The target is an esterase from Acetobacter.

Target sequence: MITNGDIRIPQQLVVLAPELESHVAAFRDAVLNPEDDLGLPSALRWGVAAHIAGWLGDEELAAMYRRVCSVSKDAGFIPEEFPKDLEEILTAYAGKVTNAPRSISRGNIDDLVQAGLNTPQVVALSELIAFVNFECRIRMGLGTMDTMHG

Starting binder sequence: SRRKKEEEEEEEEEELLSKLEKALKKYNKLQLKLLKLLLKMLAKSKSGDPPSEEDLDEVYETMKEIKKVEEEFDEIIEEMIEIEEEEEEEE

Computed backbone of the complex, before any changes:
Amino acid sequence: MITNGDIRIPQQLVVLAPELESHVAAFRDAVLNPEDDLGLPSALRWGVAAHIAGWLGDEELAAMYRRVCSVSKDAGFIPEEFPKDLEEILTAYAGKVTNAPRSISRGNIDDLVQAGLNTPQVVALSELIAFVNFECRIRMGLGTMDTMHG
Amino acid sequence: SRRKKEEEEEEEEEELLSKLEKALKKYNKLQLKLLKLLLKMLAKSKSGDPPSEEDLDEVYETMKEIKKVEEEFDEIIEEMIEIEEEEEEEE
Repeated sequence: MITNGDIRIPQQLVVLAPELESHVAAFRDAVLNPEDDLGLPSALRWGVAAHIAGWLGDEELAAMYRRVCSVSKDAGFIPEEFPKDLEEILTAYAGKVTNAPRSISRGNIDDLVQAGLNTPQVVALSELIAFVNFECRIRMGLGTMDTMHG
Repeated sequence: SRRKKEEEEEEEEEELLSKLEKALKKYNKLQLKLLKLLLKMLAKSKSGDPPSEEDLDEVYETMKEIKKVEEEFDEIIEEMIEIEEEEEEEE
């Protein structure tokens, strides 16, 4: 399980953005382990998050998300209303948003809908992708700021 | 003078922290916008209303705005790295 203490914010950022730590924790819970998964199982969410962290070079976070994914009660489960390659479809969208954002078009959202996602699911997936991209940047910023004061 | 140089370095770091704070606030507003979109889409889903093209366009545009703020973040981190490298070379 990912807890509120999994990400650290430099003290200077806590002073400048005091709501950031609780904001990050609230978003993580909302996007990766919501009480209502909206038909997108938590294992799929953690799997996508792990791919994003891996692409961004945060191997510690990627390993943490892979572990949570592998022990999830819904590991490997794809709801029947979706194609069997749903994970690949979600991961491709996440990869485009993460690694090739200038190539993103409205058609990418249309493709998710064509694959069977409803609109709440499209927004939830987009929130997840945005959060993990942000999380990796904050974690990188923490490391950079620590060395600036070394 | 070394004292004046140290004051200039502190000013550069404070400027970067200010830029970072501004970027974090922009990001927070955009995440809140996505949350509002999620709540709107959930409400429409529960009432049986189909998503509109405008709703999907708003998701797309919001994601584009978020990626733009991420670019600002990346630039700030690059500046932080450059300052660290300059300090090491001057030692």

All structures and binding effects described here are computed predictions, not laboratory measurements.

Trial 1 takes the starting binder as its parent, meaning the best design so far. Carrying p.Leu42Ile and p.Glu70Asn, the binder is predicted to be much weaker. In the parent, Leu42 rests against target Leu38 and Pro120, while Glu70 lies along target Asn133 and forms a salt bridge with target Arg137. The variant cannot be placed reliably on the target, so its contacts are unknown. Losing the salt bridge is a plausible cause, but this trial cannot separate the two substitutions.

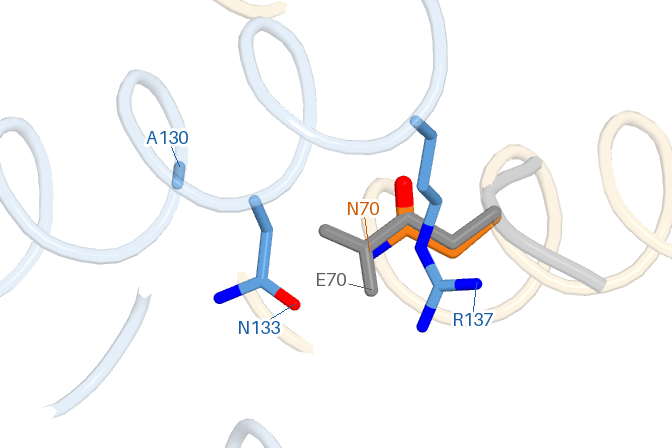
The p.Glu70Asn site with target Ala130, Asn133 and Arg137, showing the old side chain in gray, the new one in orange and target residues in blue. Dashes in these pictures mark polar contacts in a single prediction; the text goes by what most predictions agree on, which may be fewer bonds.

In trial 2, the predicted outcome of p.Leu56Phe with p.Phe73Arg is a large loss of binding. The parent's Leu56 leans on target Arg106 and its Phe73 on target Arg137, whereas the variant has no dependable bound structure. Phenylalanine may be too bulky at position 56, and arginine at 73 would bring a positive charge toward another.

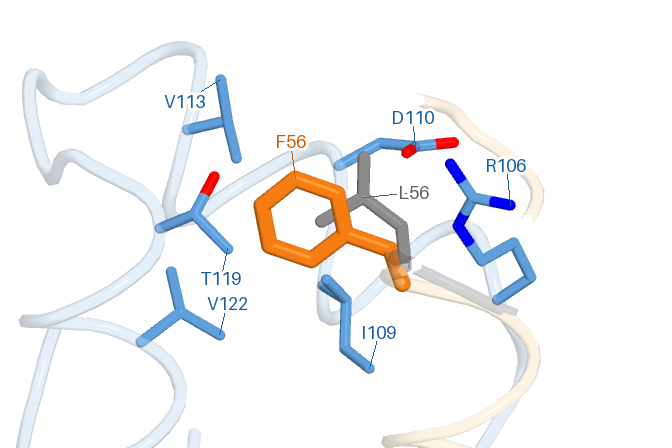
The p.Leu56Phe variant laid onto the parent's pose, near target Arg106, Ile109 and Thr119.

Given p.Lys67Leu and p.Ile81Ala in trial 3, the model expects diminished binding. Binder Lys67 hydrogen-bonds to target Asn133 and the backbone of target Val97. Leucine touches target Pro101 and Ile104 but cannot make those bonds, which may matter more than removing a positive charge near target Arg137. Position 81 only grazes target Thr144 with either side chain.

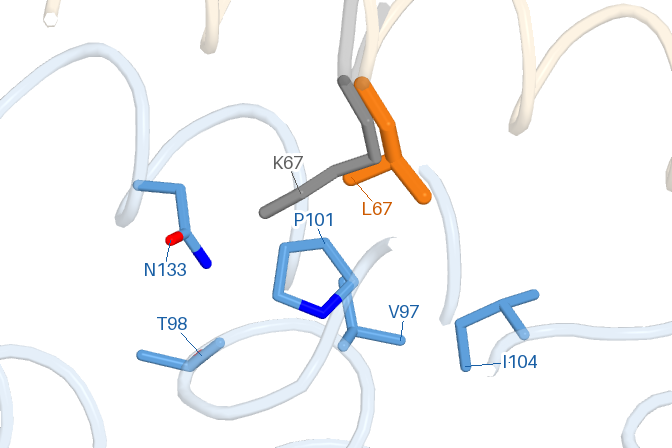
The p.Lys67Leu site among target Val97, Pro101, Ile104 and Asn133.

Trial 4 combines p.Glu21Arg and p.Ser52Asn, and honestly, the modelled mutant looks like a large improvement. Binder Glu21 simply lies against target Leu16, while arginine keeps that contact and adds a hydrogen bond to the Leu16 backbone. Position 52, in the loop between the binder's two helices, has no lasting target contact before or after. Elsewhere, binder Tyr60 gains target Ile109 and binder Glu84 gains target Met148. Arginine, a long hydrogen-bond donor, is the likelier contributor, though it is not tested alone. Both substitutions pass into the new parent.

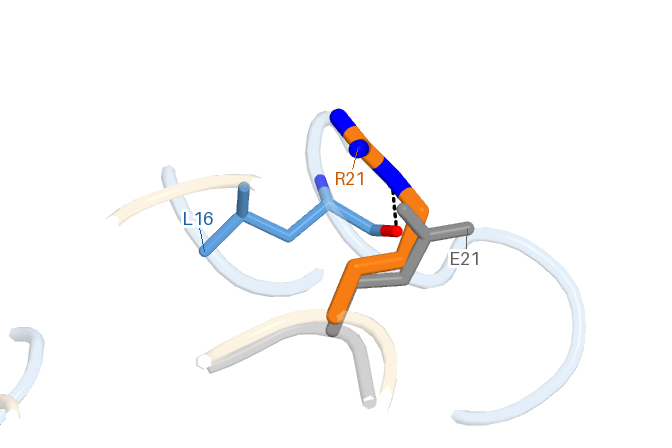
The p.Glu21Arg site beside target Leu16.

If p.Arg21Tyr and p.Phe73His are made, as in trial 5, binding is expected to be severely compromised. The parent's Arg21 bonds to target Leu16, and its Phe73 sits against target Arg137 and Leu142. No trustworthy complex emerges for the variant. Tyrosine may not reproduce arginine's flexible reach, and histidine offers a smaller, more polar ring, so either could be responsible.

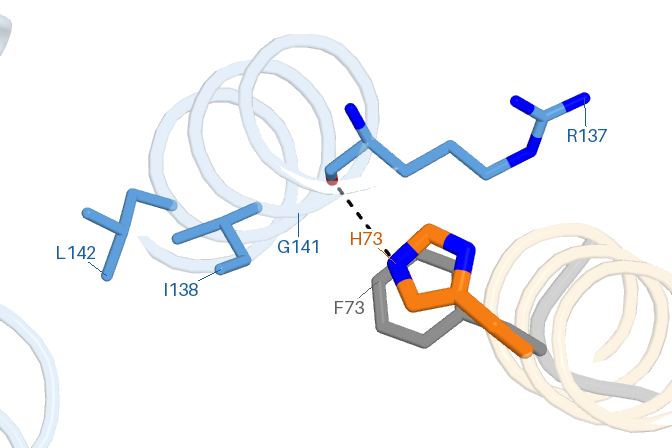
The p.Phe73His site with target Arg137, Ile138, Gly141 and Leu142.

Carrying p.Glu71Tyr alone, the trial 6 binder is predicted to be weaker than the parent. Glu71, on the second helix, forms a salt bridge with target Arg102, whereas tyrosine merely brushes target Pro101. Some packing along the first helix also disappears. The charge pair appears more useful here than a ring with little to lie against.

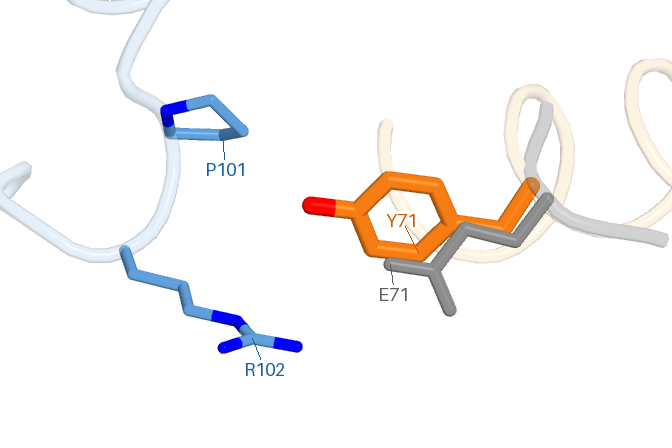
The p.Glu71Tyr site beside target Pro101 and Arg102.

In trial 7, the computed outcome of p.Leu56Asp with p.Glu70Asp is a large loss of binding. The parent's Leu56 nestles among target Arg106, Ile109 and Thr119, and its Glu70 pairs with target Arg137. The variant's placement is uncertain. Aspartate at 56 would put a charge where a hydrophobic side chain fits, while at 70 it keeps the charge but may be too short to pair well.

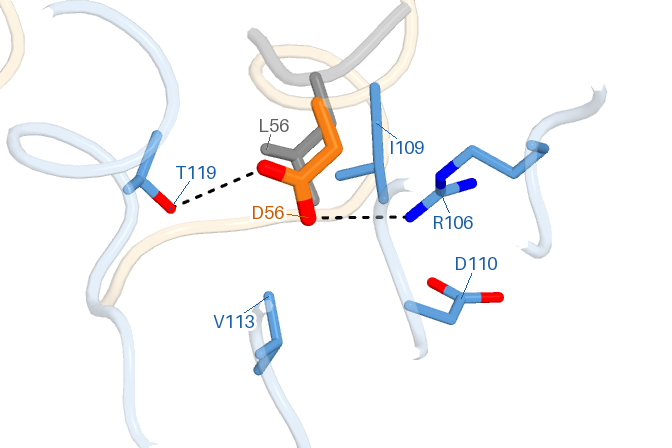
The p.Leu56Asp site with target Arg106, Ile109, Asp110 and Thr119.

Given p.Gln31Glu in trial 8, the model expects binding to diminish. Binder Gln31, on the first helix, touches target Phe27 and Ala130 and hydrogen-bonds to the Ala130 backbone. Glutamate keeps only Phe27, and the bond from binder Asn28 to target His23 is lost too. The side chains are nearly the same shape, so the likely difference is chemical: an amide can donate a hydrogen bond to a backbone carbonyl, and a carboxylate cannot.

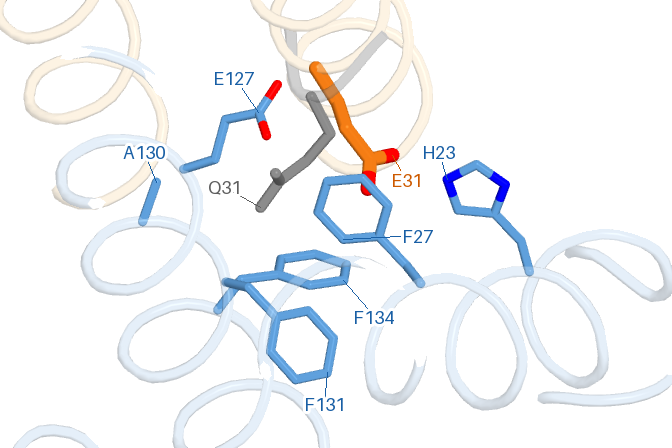
The p.Gln31Glu site with target His23, Phe27, Glu127 and Ala130.

Trial 9 makes p.Met63Ile and p.Ile66Val, and in the prediction this mutant looks like a wash. Binder position 63 keeps target Ser126 but lets go of Ala130, which position 66 still reaches as valine. Small gains along the second helix accompany losses along the first. These sites seem to tolerate modest hydrophobic exchanges, and the parent stays as it is.

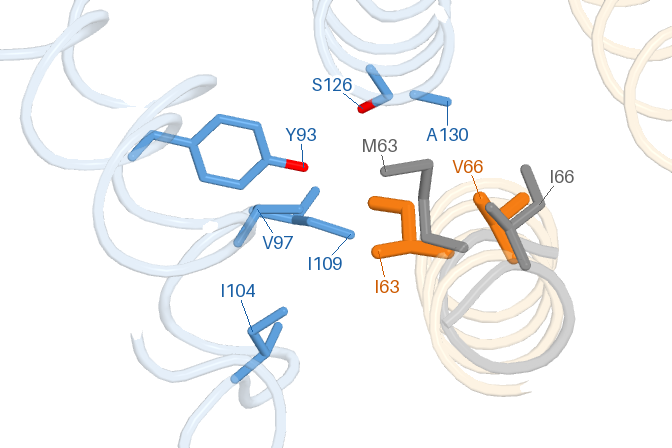
The p.Met63Ile and p.Ile66Val sites with target Val97, Ser126 and Ala130.

If p.Glu13Gln and p.Phe73Leu are made, as in trial 10, predicted binding is compromised. Binder position 13 goes from skimming target His149 to resting on target Met148. At 73, leucine retains target Arg137 but loses Leu142, and binder Lys67 also loses its bond to target Asn133. The phenylalanine ring may span this patch better than leucine, although the substitution at 13 could share the blame.

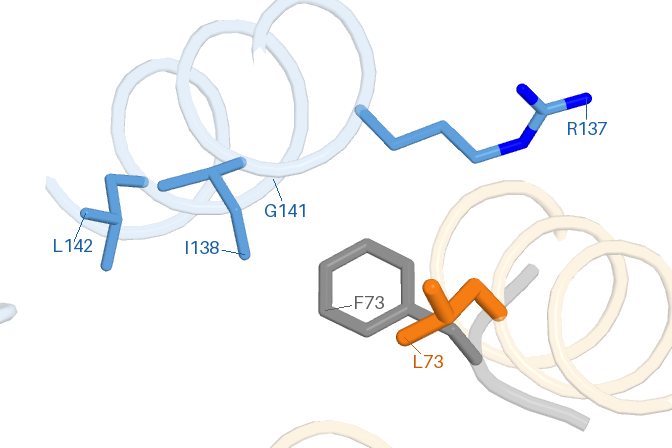
The p.Phe73Leu site with target Arg137, Ile138, Gly141 and Leu142.

Carrying only p.Leu56Glu, the trial 11 binder is expected to be far weaker than the parent. Leucine's fit against target Arg106, Ile109 and Thr119 gives way to a complex too uncertain to interpret. A nearby arginine does not guarantee that an acid will suit a site. Together with the phenylalanine and aspartate variants, this suggests that position 56 needs a hydrophobic side chain of moderate size.

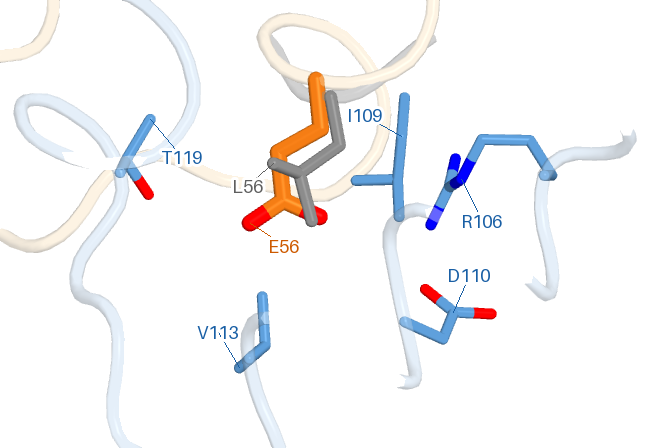
The p.Leu56Glu variant laid onto the parent's pose, near target Arg106, Ile109, Asp110 and Thr119.

In trial 12, the predicted outcome of p.Leu17Ala with p.Tyr27Phe is a steep loss of binding. Binder Leu17 presses against target Leu16, which alanine scarcely reaches. Binder position 27 keeps target Phe134 and adds Ala130, while binder Met63 loses Ala130. Less hydrophobic surface at 17 or the missing hydroxyl at 27 could contribute, but these modest contact changes do not explain so large a drop.

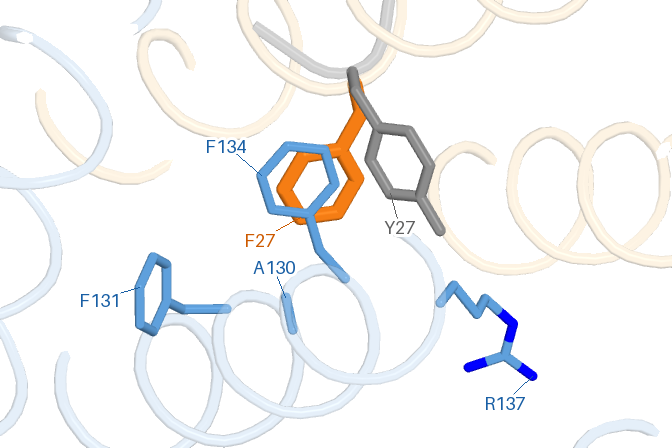
The binder's p.Tyr27Phe site with target Ala130, Phe131, Phe134 and Arg137.

Given p.Arg21Leu and p.Gln31Trp in trial 13, the model expects greatly diminished binding. Leucine at 21 gives up the backbone bond to target Leu16 and makes only glancing contact. Tryptophan at 31 spreads across target Phe27, Glu127, Ala130, Phe131 and Phe134, yet glutamine's backbone bond vanishes, as does the bond from binder Asn28 to target His23. Whichever substitution dominates, broader packing apparently fails to make up for the lost hydrogen bonds.

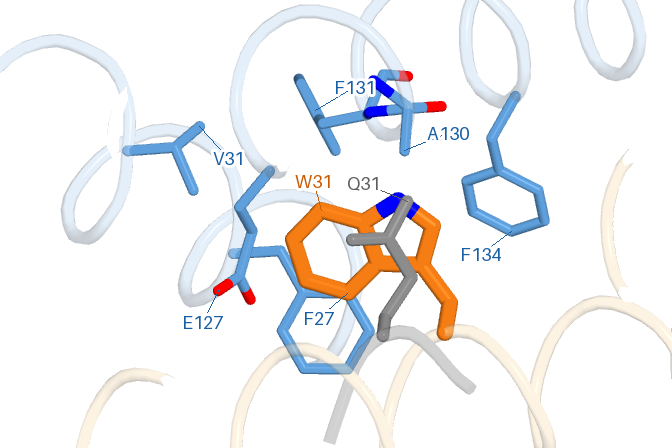
The p.Gln31Trp site among target Phe27, Glu127, Ala130, Phe131 and Phe134.

Trial 14 makes p.Glu70Asn by itself, and frankly, the modelled mutant looks like a big step backward. The parent's Glu70 forms a salt bridge with target Arg137, whereas the shorter, neutral asparagine leaves no convincing bound arrangement. This substitution could therefore account for trial 1 without any help from position 42. Since the aspartate variant also fares badly, both charge and reach may matter.

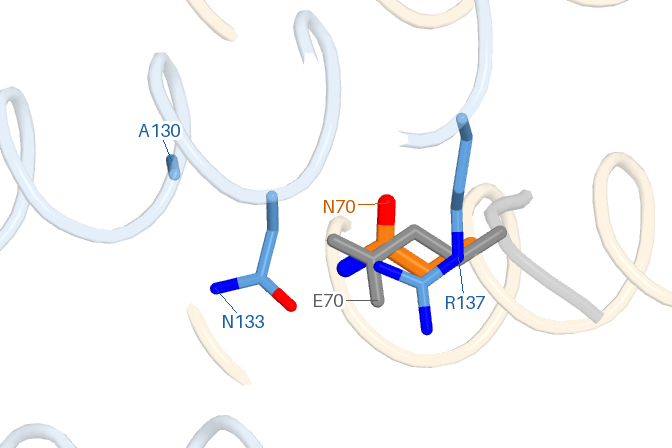
The p.Glu70Asn site beside target Ala130, Asn133 and Arg137.

If p.Leu35Phe is made, as in trial 15, binding is expected to improve. Binder Leu35, on the first helix, hardly meets target Glu127. Phenylalanine lies against both target Ala30 and Glu127, and its backbone hydrogen-bonds to Glu127, perhaps seating this stretch of helix more closely. Binder Arg21 loses its bond to target Leu16, so that bond seems dispensable here. This variant becomes the parent.

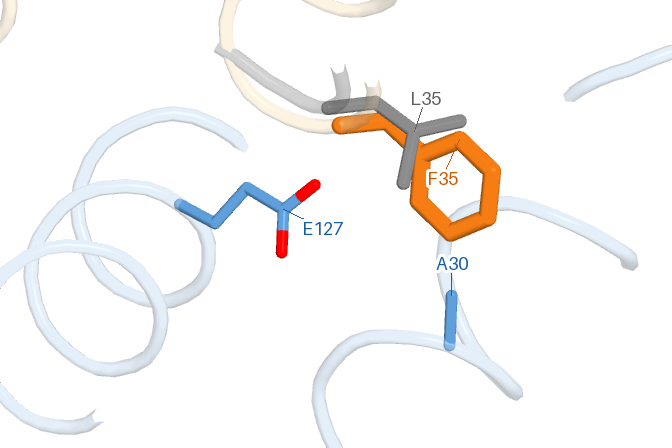
The p.Leu35Phe site beside target Ala30 and Glu127.

Carrying p.Phe35Ala and p.Leu42Glu, the trial 16 binder is predicted to be stronger than the parent. Alanine surrenders the packing and backbone bond at 35, keeping only a faint touch on target Glu127. Glutamate at 42 holds leucine's contact with target Leu38 but sits near the like charge of target Asp36. These local changes do not explain the gain. A small shift of the binder might, since its Gln31 now reaches target Phe131 and its Glu70 reaches target Asn133. Both substitutions are carried forward.

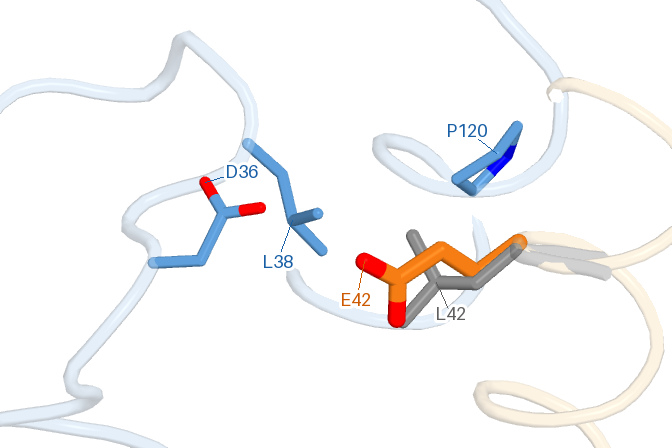
The p.Leu42Glu site with target Asp36, Leu38 and Pro120.

In trial 17, the computed outcome of p.Leu17Trp with p.Met63Tyr is a large loss of binding. Binder Leu17 is only marginally engaged in this parent, and tryptophan makes fuller contact with target Leu16, Met145 and His149. Tyrosine at 63, however, trades methionine's packing against target Ser126 and Ala130 for slight contacts, and binder Gln31 loses target Phe131 and a bond to the Glu127 backbone. Either bulky ring may keep the helices from settling.

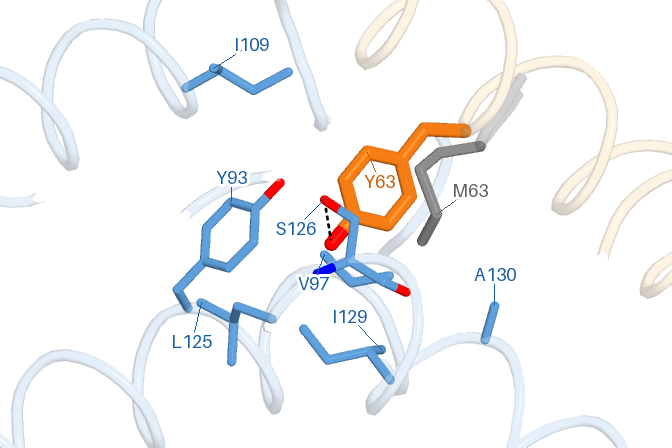
The p.Met63Tyr site with target Val97, Ser126, Ile129 and Ala130.

Given p.Tyr60Phe in trial 18, the model expects essentially unaltered binding. Removing the hydroxyl removes a hydrogen bond to the backbone of target Ile104, but the ring still covers target Ile104, Ser105, Arg106 and Ile109. The ring therefore seems to do most of the work at this position. The parent is retained.

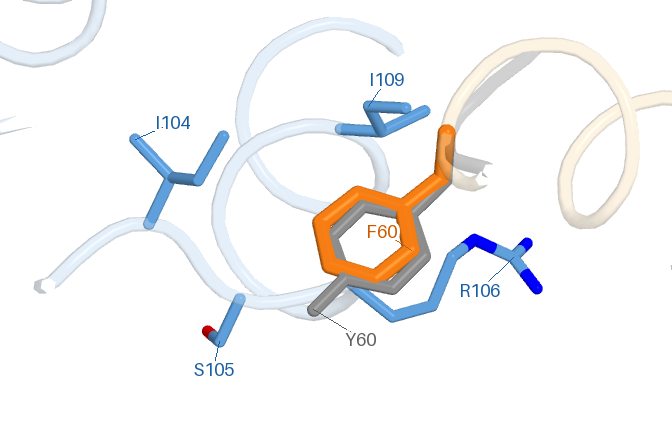
The p.Tyr60Phe site with target Ile104, Ser105, Arg106 and Ile109.

The best design overall comes from trial 16 and is predicted to bind far better than the start, from which it differs by p.Glu21Arg, p.Leu35Ala, p.Leu42Glu and p.Ser52Asn.

Final binder sequence: SRRKKEEEEEEEEEELLSKLRKALKKYNKLQLKLAKLLLKMEAKSKSGDPPNEEDLDEVYETMKEIKKVEEEFDEIIEEMIEIEEEEEEEE

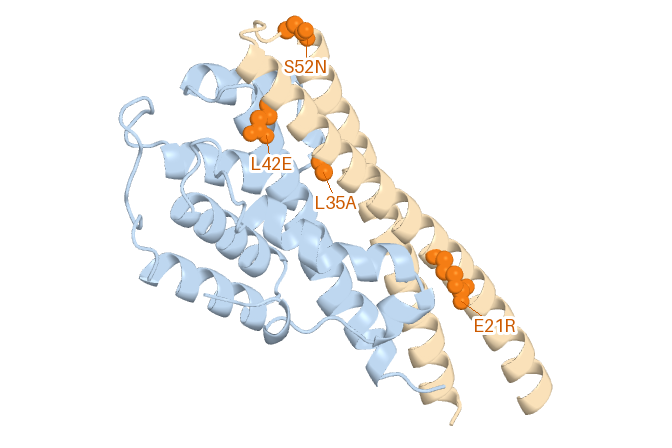
The whole final complex, with the target in pale blue, the binder in pale orange and side chains that differ from the start as orange spheres.

Against this target, the predictions favor hydrophobic packing combined with well-placed polar side chains. On the binder's second helix, the clearest preferences are glutamate at 70 for target Arg137 and leucine at 56 against target Arg106, Ile109 and Thr119, followed by glutamate at 71 for target Arg102. Paired substitutions also support lysine at 67 and phenylalanine at 73. Position 60 accepts tyrosine or phenylalanine, and 63 and 66 accept modest aliphatic side chains. Binder Glu53 and Asp57 pair with target Arg106, and binder Asp74 with target Arg137, though no trial tests them.

On the first helix, the predictions favor glutamine at 31, able to donate a hydrogen bond to the target backbone, and arginine at 21 beside target Leu16, introduced together with asparagine at 52. Phenylalanine improves on leucine at 35, and alanine there does better still when paired with glutamate at 42. Binder Leu17 and Tyr27 are safest kept.

The predictions argue against removing the charge at 70 or 71 and against placing an acid at 31 or 56. Less certainly, because the evidence comes from pairs, they also disfavor large rings at 17, 31, 56 and 63, even where a ring touches more of the target.